# Designing a minibinder against a RelE/ParE family toxin

An arginine stands on a helix of the target, one turn from an aspartate and two from a glutamate, placing opposite charges side by side. The target is a type II toxin-antitoxin system RelE/ParE family toxin from Acidobacteriota, and the binder is an 87-residue miniprotein. All structures and binding effects here are computed, not measured.

Target sequence: MSKPVIPRVLAEDDLDRARDHYLATAGTDVAVDFLHDFEKAVTLISRFPETGSPKYGYEPSLAGIRFWPLKKFPFLIFYIETEHQIDVWRVMHSNMDITAGLHDPDSLP

Starting binder: MADIDEYFRLAKQFGPQAAKKAEAKVKAKGFKIKFIFSYAFIDDNGKIIIRVRVYTTDENGKSLTARRYEFIITPDDDSLELRLIKQ

Predicted starting complex, target first:
């Protein structure tokens, strides 16, 4: 049974920024390919949420977080499984300082 | 998890219809569609919400704009009530 995958506001903003980046640097077709790659990854996360890497989930503020790399683009989907759904927190470029990005002030109260 | 099983059934039944309605609204405005992404969730009131993101381009093929639609499913009436929530 698959759980629904819900992009949170920060993840939607991340997708918008990545789309804008590829639109500006590589054109509409590449930006659309990025969105397709994201959709395929979300489908896999929905079915197999335990398969994503728990590498960053051992920090107390990030308990339970996993990531799933896109297949064609250098982006990671960071997500947390809850009782009823899977929340996508961020969609970050793999070259970013992941720990710094996951502690963004916007994700603190 | 009876609620989650019913959720998946309803999302499967009405998801394509919500996407089709969002697509029709975008096309009626003359926008060219490049990609559609949708997902469903249960809101705080227990309602099934389907969000549809429709990505459109301009006549020159140089933009890619996300257009957002939400639809509320009312399963208890054996009928579908899809509602567009303004972006």
């Amino acid at each position: 049974m698959s759980k629904p995958v819900i992009p949170r506001v920060l993840a939607e903003d991340d997708l918008d920024r990545a789309r804008d980046h590829y639109l500006a640097t590589a054109g509409t077709d590449v930006a659309v390919d990025f969105l397709h790659d994201f959709e395929k990854a979300v489908t896999l996360i929905s079915r197999f949420p335990e398969t994503g890497s728990p590498k960053y989930g051992y920090e107390p503020s990030l308990a339970g977080i996993r990531f799933w790399p896109l297949k064609k683009f250098p982006f990671l989907i960071f997500y947390i499984e809850t009782e009823h759904q899977i929340d996508v927190w961020r969609v970050m470029h793999s070259n970013m300082d992941i720990t710094a990005g996951l502690h963004d002030p916007d994700s603190l109260p | 998890m009876a609620d989650i099983d019913e959720y998946f059934r309803l999302a499967k039944q009405f998801g394509p219809q919500a996407a089709k309605k969002a697509e029709a609204k975008v096309k009626a405005k003359g926008f060219k569609i490049k990609f559609i992404f949708s997902y469903a969730f249960i809101d705080d009131n227990g309602k099934i919400i389907i969000r549809v993101r429709v990505y459109t381009t301009d006549e020159n093929g140089k933009s890619l704009t996300a257009r957002r639609y939400e639809f509320i499913i009312t399963p208890d009436d054996d009928s579908l009530e899809l509602r567009l929530i303004k972006q």

The binder's first helix lies against the target's N-terminus and His84. Its sheet covers the target's Ile6 and Pro7, the charged row of Glu12, Asp16 and Arg19, and a helix carrying Leu35, His36 and Glu39. Each mutant is made from, and compared with, the working design, meaning the best so far.

## The first helix and first strand

What does Q13S, in the binder's first helix, do?

Result: Computed binding stays about level. Neither glutamine nor serine makes a lasting contact with the target, so the working design is unchanged.

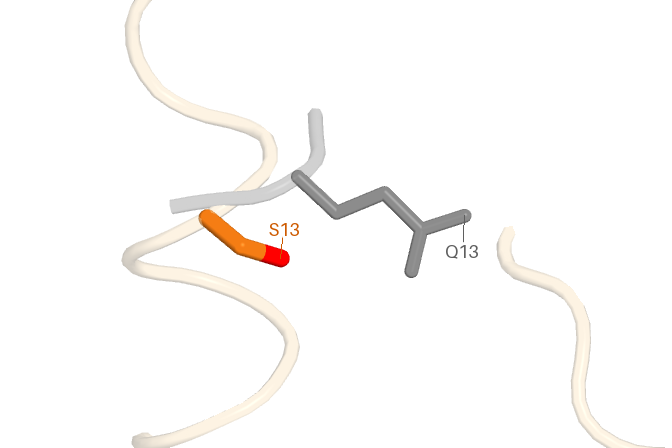
Q13S, with no target residue near enough to draw; close-ups show old side chains in gray, new ones in orange and target residues in blue. Dashes in these pictures mark polar contacts in a single prediction; only those that persist from model to model count as bonds in the text.

How does F35Y, which adds a hydroxyl on the first strand, fare?

Result: The mutant comes out behind in the prediction. The binder's Phe35 lies against the target's Leu35, His36 and Glu39. Tyrosine hydrogen-bonds to Glu39 instead of packing against it and reaches Val32, which the binder's Lys34 stops touching. The new bond apparently does not repay the rearrangement.

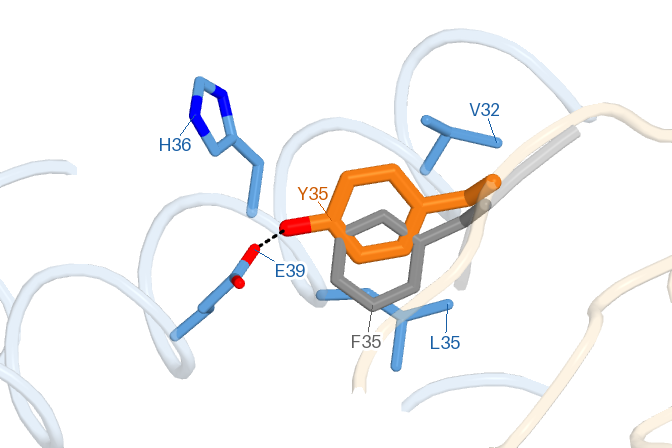
F35Y with the target's Val32, Leu35, His36 and Glu39.

What happens when F35K and Y39F are combined on that strand?

Result: The modelled interface improves, and this becomes the working design. Lys35 gives up the target's Leu35 but hydrogen-bonds to His36 and forms a salt bridge with Glu39, a natural partner for a positive side chain. Phe39 still covers the target's Ile6 and Pro7, without tyrosine's hydrogen bond to Glu12. The binder's Phe37 now reaches Leu35, and its Tyr7 and Ile42 reach His84. Neither mutation can be credited alone.

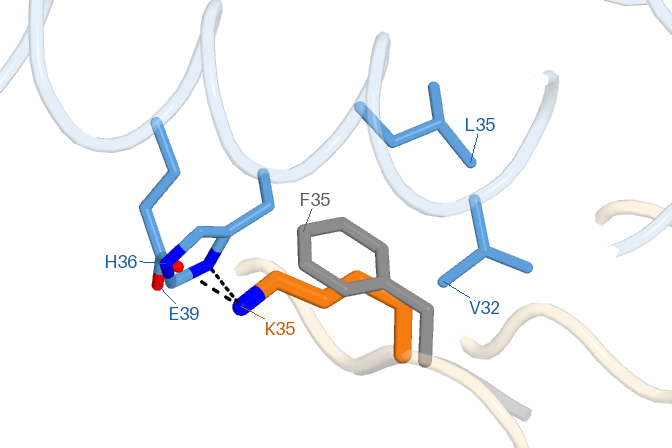
F35K with the target's Val32, Leu35, His36 and Glu39.

Does I42K, farther along the strand, help or hurt?

Result: Computed binding goes down. The backbone hydrogen bond to the target's Gln85 survives, but lysine loses isoleucine's packing against His84, and the binder's Tyr7 also leaves that ring. A branched hydrocarbon seems to suit it better than a flexible, charged chain.

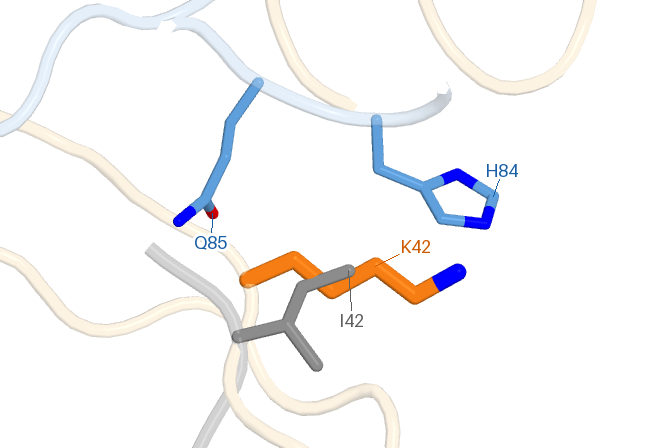
I42K with the target's His84 and Gln85.

## Across the sheet and its loop

What follows from R51D in the second strand together with G61T in a loop?

Result: The mutant falls far behind in the prediction, with no reliable binding pose. In the working design, Arg51 forms a salt bridge with the target's Glu12, and the backbone of Gly61 hydrogen-bonds to the target's Thr28. Aspartate could repel Glu12 and threonine could strain the loop; this pair cannot separate the two.

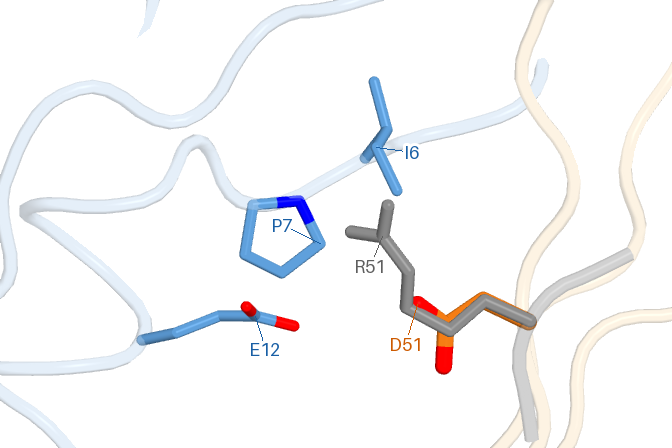
R51D, laid onto the earlier design's pose, with the target's Ile6, Pro7 and Glu12.

How does the first strand respond to K35R with F37D?

Result: The modelled interface deteriorates sharply, and the binder's placement becomes uncertain. Arginine retains the charge that lysine offers the target's Glu39. Aspartate, however, replaces a ring resting on the target's Leu35, Phe38 and Glu39, putting a negative charge beside greasy side chains and another acid. That makes F37D the likelier cause, though it is not isolated.

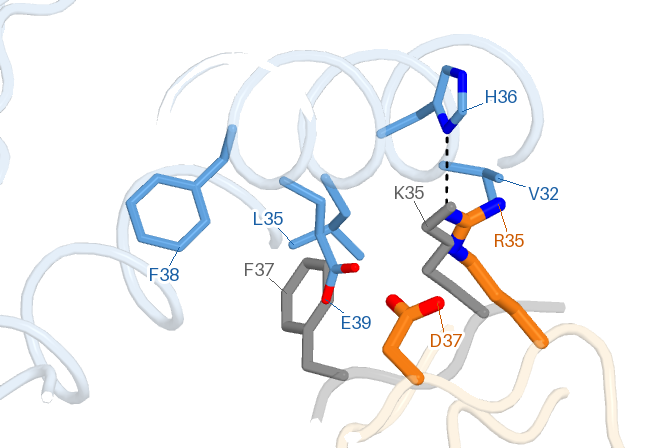
K35R and F37D with the target's Val32, Leu35, His36, Phe38 and Glu39.

What about a small side chain at position 42, in I42A?

Result: It is predicted to diminish binding. Alanine loses the packing against the target's His84 and the backbone hydrogen bond to Gln85, which it only grazes. Together with I42K, this suggests that isoleucine's nonpolar bulk matters here.

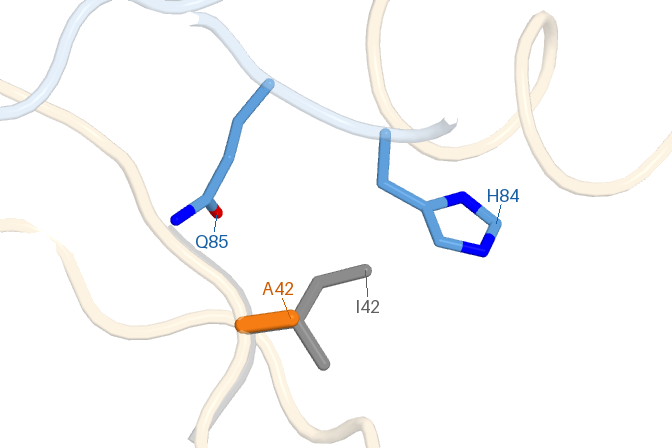
I42A with the target's His84 and Gln85.

## Around the target's N-terminal segment

Where does F8D in the first helix, with A40L in the first strand, leave the design?

Result: It comes out behind in the prediction. The binder's Phe8 spreads over the target's Met1, Lys3 and Pro4, whereas aspartate offers only a hydrogen bond to Ser2. Ala40 brushes the target's Pro4, Val5 and Ile6; leucine brushes just Pro4. The binder's Tyr7, Lys35 and Phe37 also lose packing. Removing the ring is a plausible cause, but either mutation may contribute.

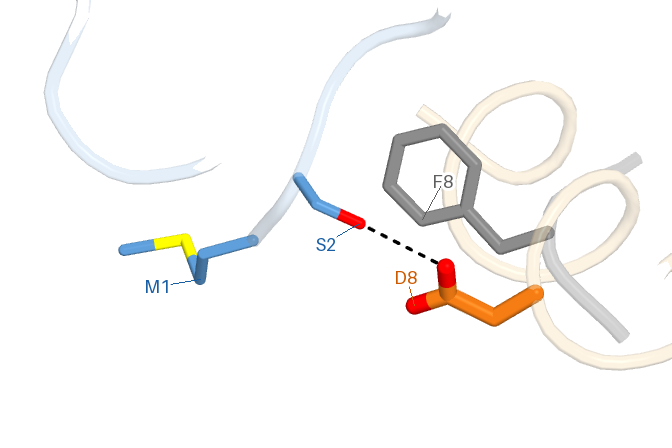
F8D with the target's Met1 and Ser2, the old binder laid onto the new pose.

And if A40Y is paired with R51Q?

Result: Computed binding drops. Tyr40 only skims the target's Pro4 and Val5. Neutral Gln51 hardly reaches Glu12, so that salt bridge goes, as does the one from the binder's Arg53 to Asp16. The binder gains contacts with the target's Met1, Phe38 and Val42, and Arg53 is no longer close to the like-charged Arg19, but these changes seem not to compensate.

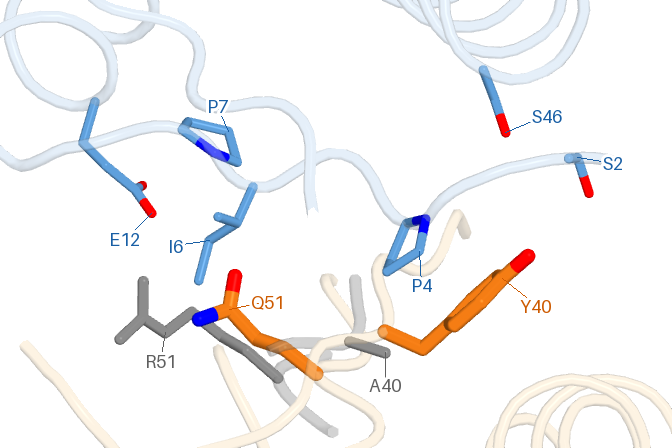
A40Y and R51Q with the target's Ser2, Pro4, Ile6, Pro7, Glu12 and Ser46.

What is the effect of exchanging rings on the first strand, with F41H?

Result: The modelled interface deteriorates. Histidine still meets the target's Ile6, but the binder's Ile42 loses its backbone bond to Gln85, and Tyr7 slips off His84. A smaller, more polar ring may seat this end of the strand less well.

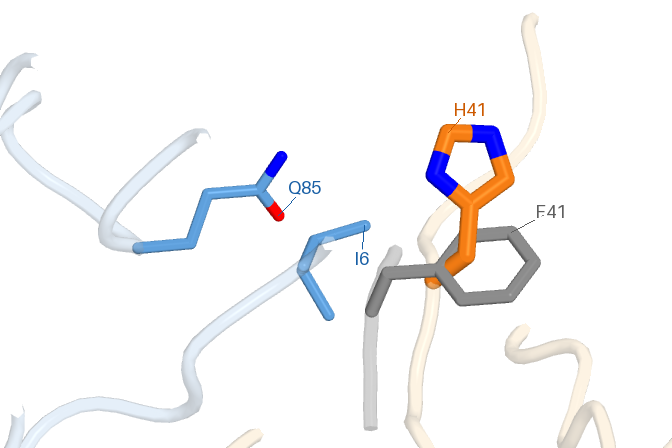
F41H with the target's Ile6 and Gln85.

How does A40W, which installs the largest side chain, compare?

Result: The prediction hardly moves, and Ala40 stays. Tryptophan makes real contact with the target's Pro4, but the binder's Tyr7 loses Pro4 and His84, and Phe8 loses Lys3. The strand appears to gain about what the helix gives up.

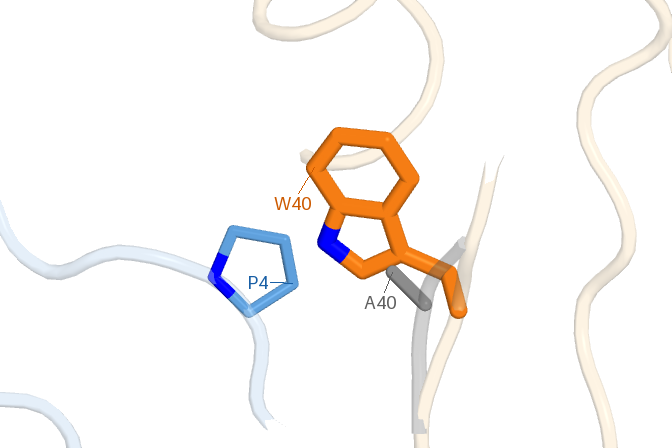
A40W with the target's Pro4.

## The charged helix and the flanking contacts

What comes of F8N in the first helix plus A66I in the third strand?

Result: Computed binding goes down steeply, and no dependable pose emerges. Asparagine removes the ring that covers the target's Met1, Lys3 and Pro4, while isoleucine adds bulk where alanine just brushes the target's Arg19. Both mutants lacking Phe8 fare poorly, but each carries a second mutation.

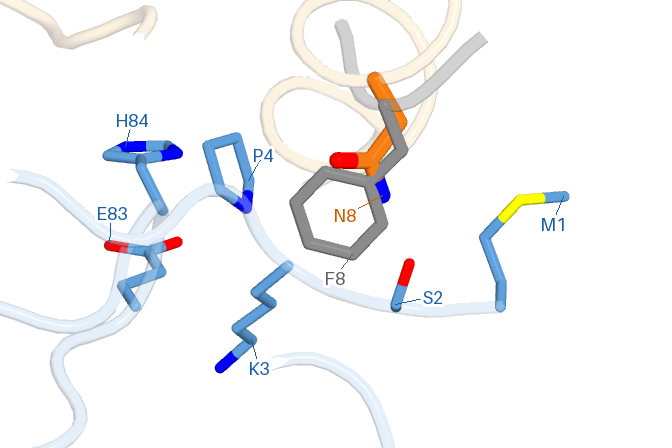
F8N with the target's Met1, Ser2, Lys3, Pro4, Glu83 and His84.

What does the charge reversal R51E do on its own?

Result: It is predicted to diminish binding severely, leaving no trustworthy pose. The salt bridge to the target's Glu12 presumably gives way to repulsion between acids. This fits the earlier mutants at this position: the one with neutral glutamine loses ground, and the one with aspartate loses far more.

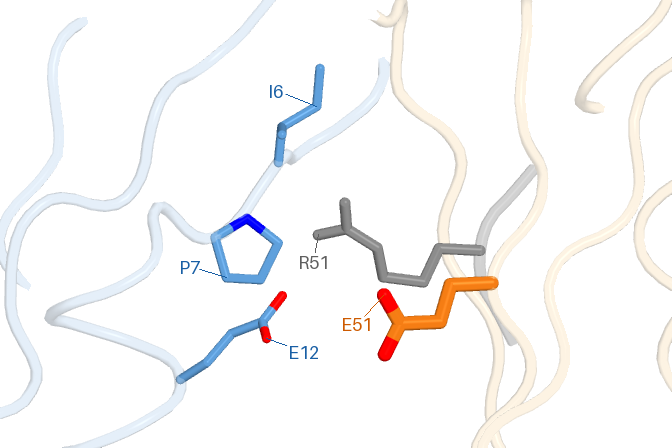
R51E with the target's Ile6, Pro7 and Glu12.

How does A66V perform in the third strand?

Result: The mutant comes out ahead in the prediction and becomes the working design. Valine lightly touches the target's Asp16 as well as Arg19, while the binder's Arg68 loses a salt bridge to Glu12. These contacts do not explain the gain. Valine's preference for strands may help, although isoleucine shares it and is tested only alongside F8N.

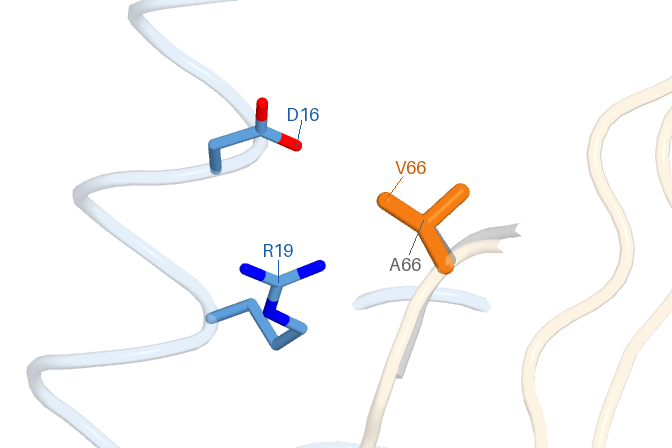
A66V with the target's Asp16 and Arg19.

Does reversing a charge in the binder's first helix, with K12E, matter?

Result: Computed binding is essentially unchanged, and lysine stays. It has no persistent target contact, and glutamate merely grazes the target's Ser2. The backbone bond from the binder's Ile42 to Gln85 disappears without evident cost.

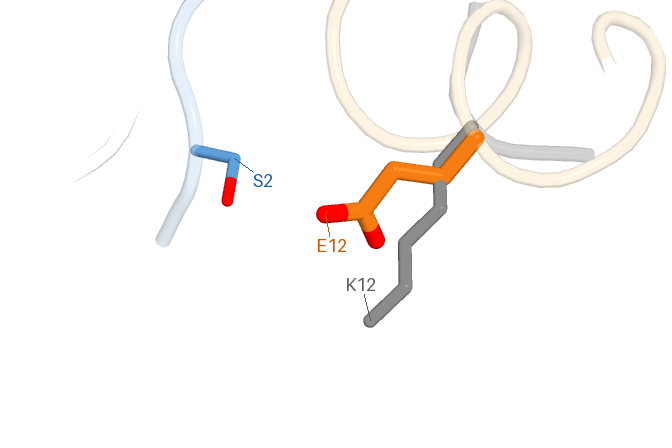
K12E with the target's Ser2.

What happens with T65K in the third strand?

Result: The modelled interface deteriorates greatly. Threonine and lysine both make only glancing contact with the target's Arg19, while far away the binder's Ile4 loses Glu83 and Tyr7 loses His84. Charge repulsion or a less stable strand could contribute, but the contacts leave the size of the loss unexplained.

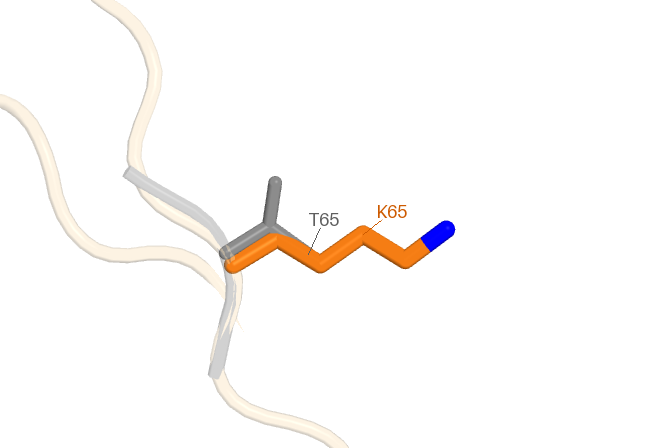
T65K, with no target residue near enough to draw.

How does Y7Q fare in the first helix?

Result: Computed binding goes down. Tyrosine rests against the target's Pro4 and His84, while glutamine holds on to nothing. The binder's Ile4, Phe8 and Phe39 also lose contact with Glu83, Lys3 and Ile6, respectively, suggesting that the ring helps position its neighbours.

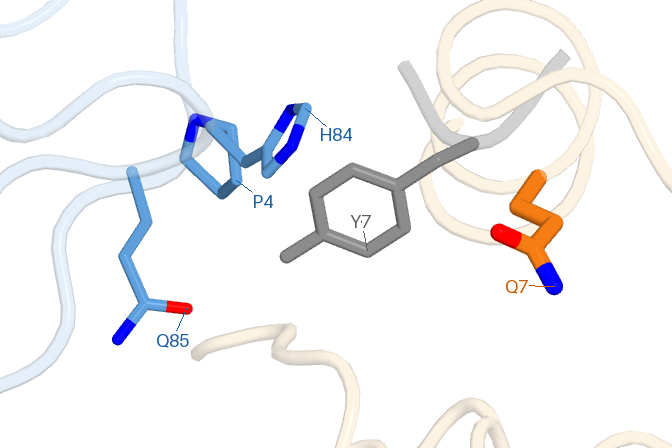
Y7Q with the target's Pro4, His84 and Gln85.

## Back along the first strand

What does proline do here, in A40P?

Result: This mutant comes out behind in the prediction. Proline nestles against the target's Pro4, but the binder's Ile4, Tyr7 and Phe39 lose Glu83, His84 and Ile6, respectively. With a constrained backbone and no amide hydrogen, it may distort the strand.

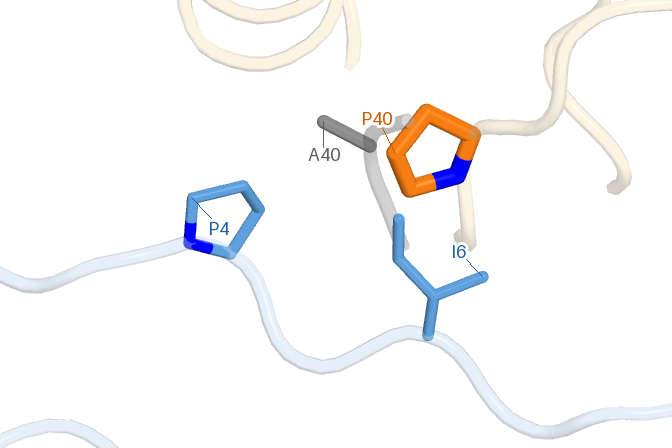
A40P with the target's Pro4 and Ile6.

And what of F37L, which trades a ring for a branched chain?

Result: It is predicted to boost binding and is carried forward. Leucine keeps contact with the target's Glu39 but releases Leu35 and Phe38, and the binder's Phe39 takes over Phe38. Lys35 stops packing against Glu39 yet retains its salt bridge. A smaller, still nonpolar residue may let the strand settle better, though the contacts alone do not show why.

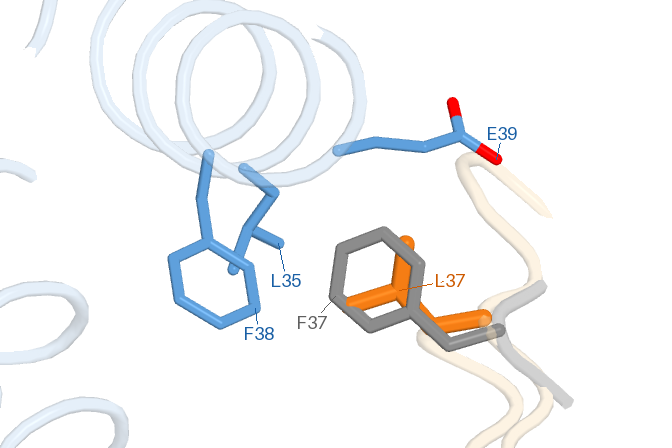
F37L with the target's Leu35, Phe38 and Glu39.

## What the target wants

The best design carries F35K, Y39F, A66V and F37L. It comes out far ahead of the start in the prediction, with a confidently modelled interface.

Final binder: MADIDEYFRLAKQFGPQAAKKAEAKVKAKGFKIKKILSFAFIDDNGKIIIRVRVYTTDENGKSLTVRRYEFIITPDDDSLELRLIKQ

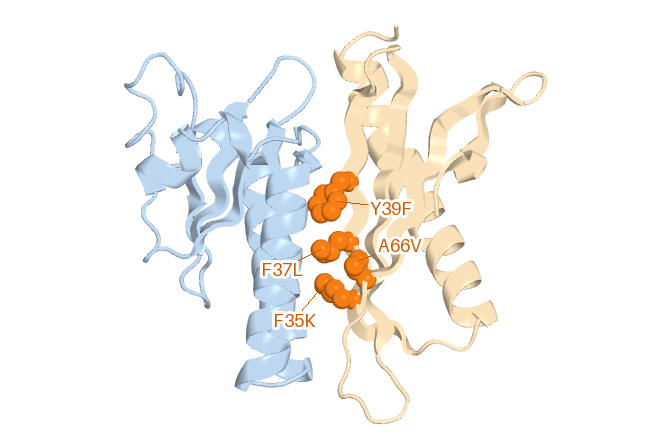
The final complex, with the target in pale blue, the binder in pale orange and side chains that differ from the start as orange spheres.

The predictions favor positive charge facing the target's acids. The clearest case is the binder's Arg51 at Glu12. Its Arg53 pairs with Glu12 and Asp16, Arg68 with Asp16, and Lys35 with Glu39, although the lysine's benefit is seen only together with Y39F.

Elsewhere they favor nonpolar surfaces: the binder's Tyr7 and Ile42 against the target's His84, Phe39 and Phe41 over Ile6, and probably Phe8 along the N-terminus. Medium-sized hydrophobic residues suit positions 37 and 66. The binder's Tyr55 and Leu64 cover the target's Arg19 and its surroundings, but are untested. Positions 12 and 13 tolerate the changes tried, and nothing tried at 40 beats alanine.

The predictions argue against an acid at binder position 51, and probably at 37, as well as lysine at 42 or 65, alanine at 42, tyrosine at 35, proline at 40, and smaller polar replacements for the rings at 7 and 41.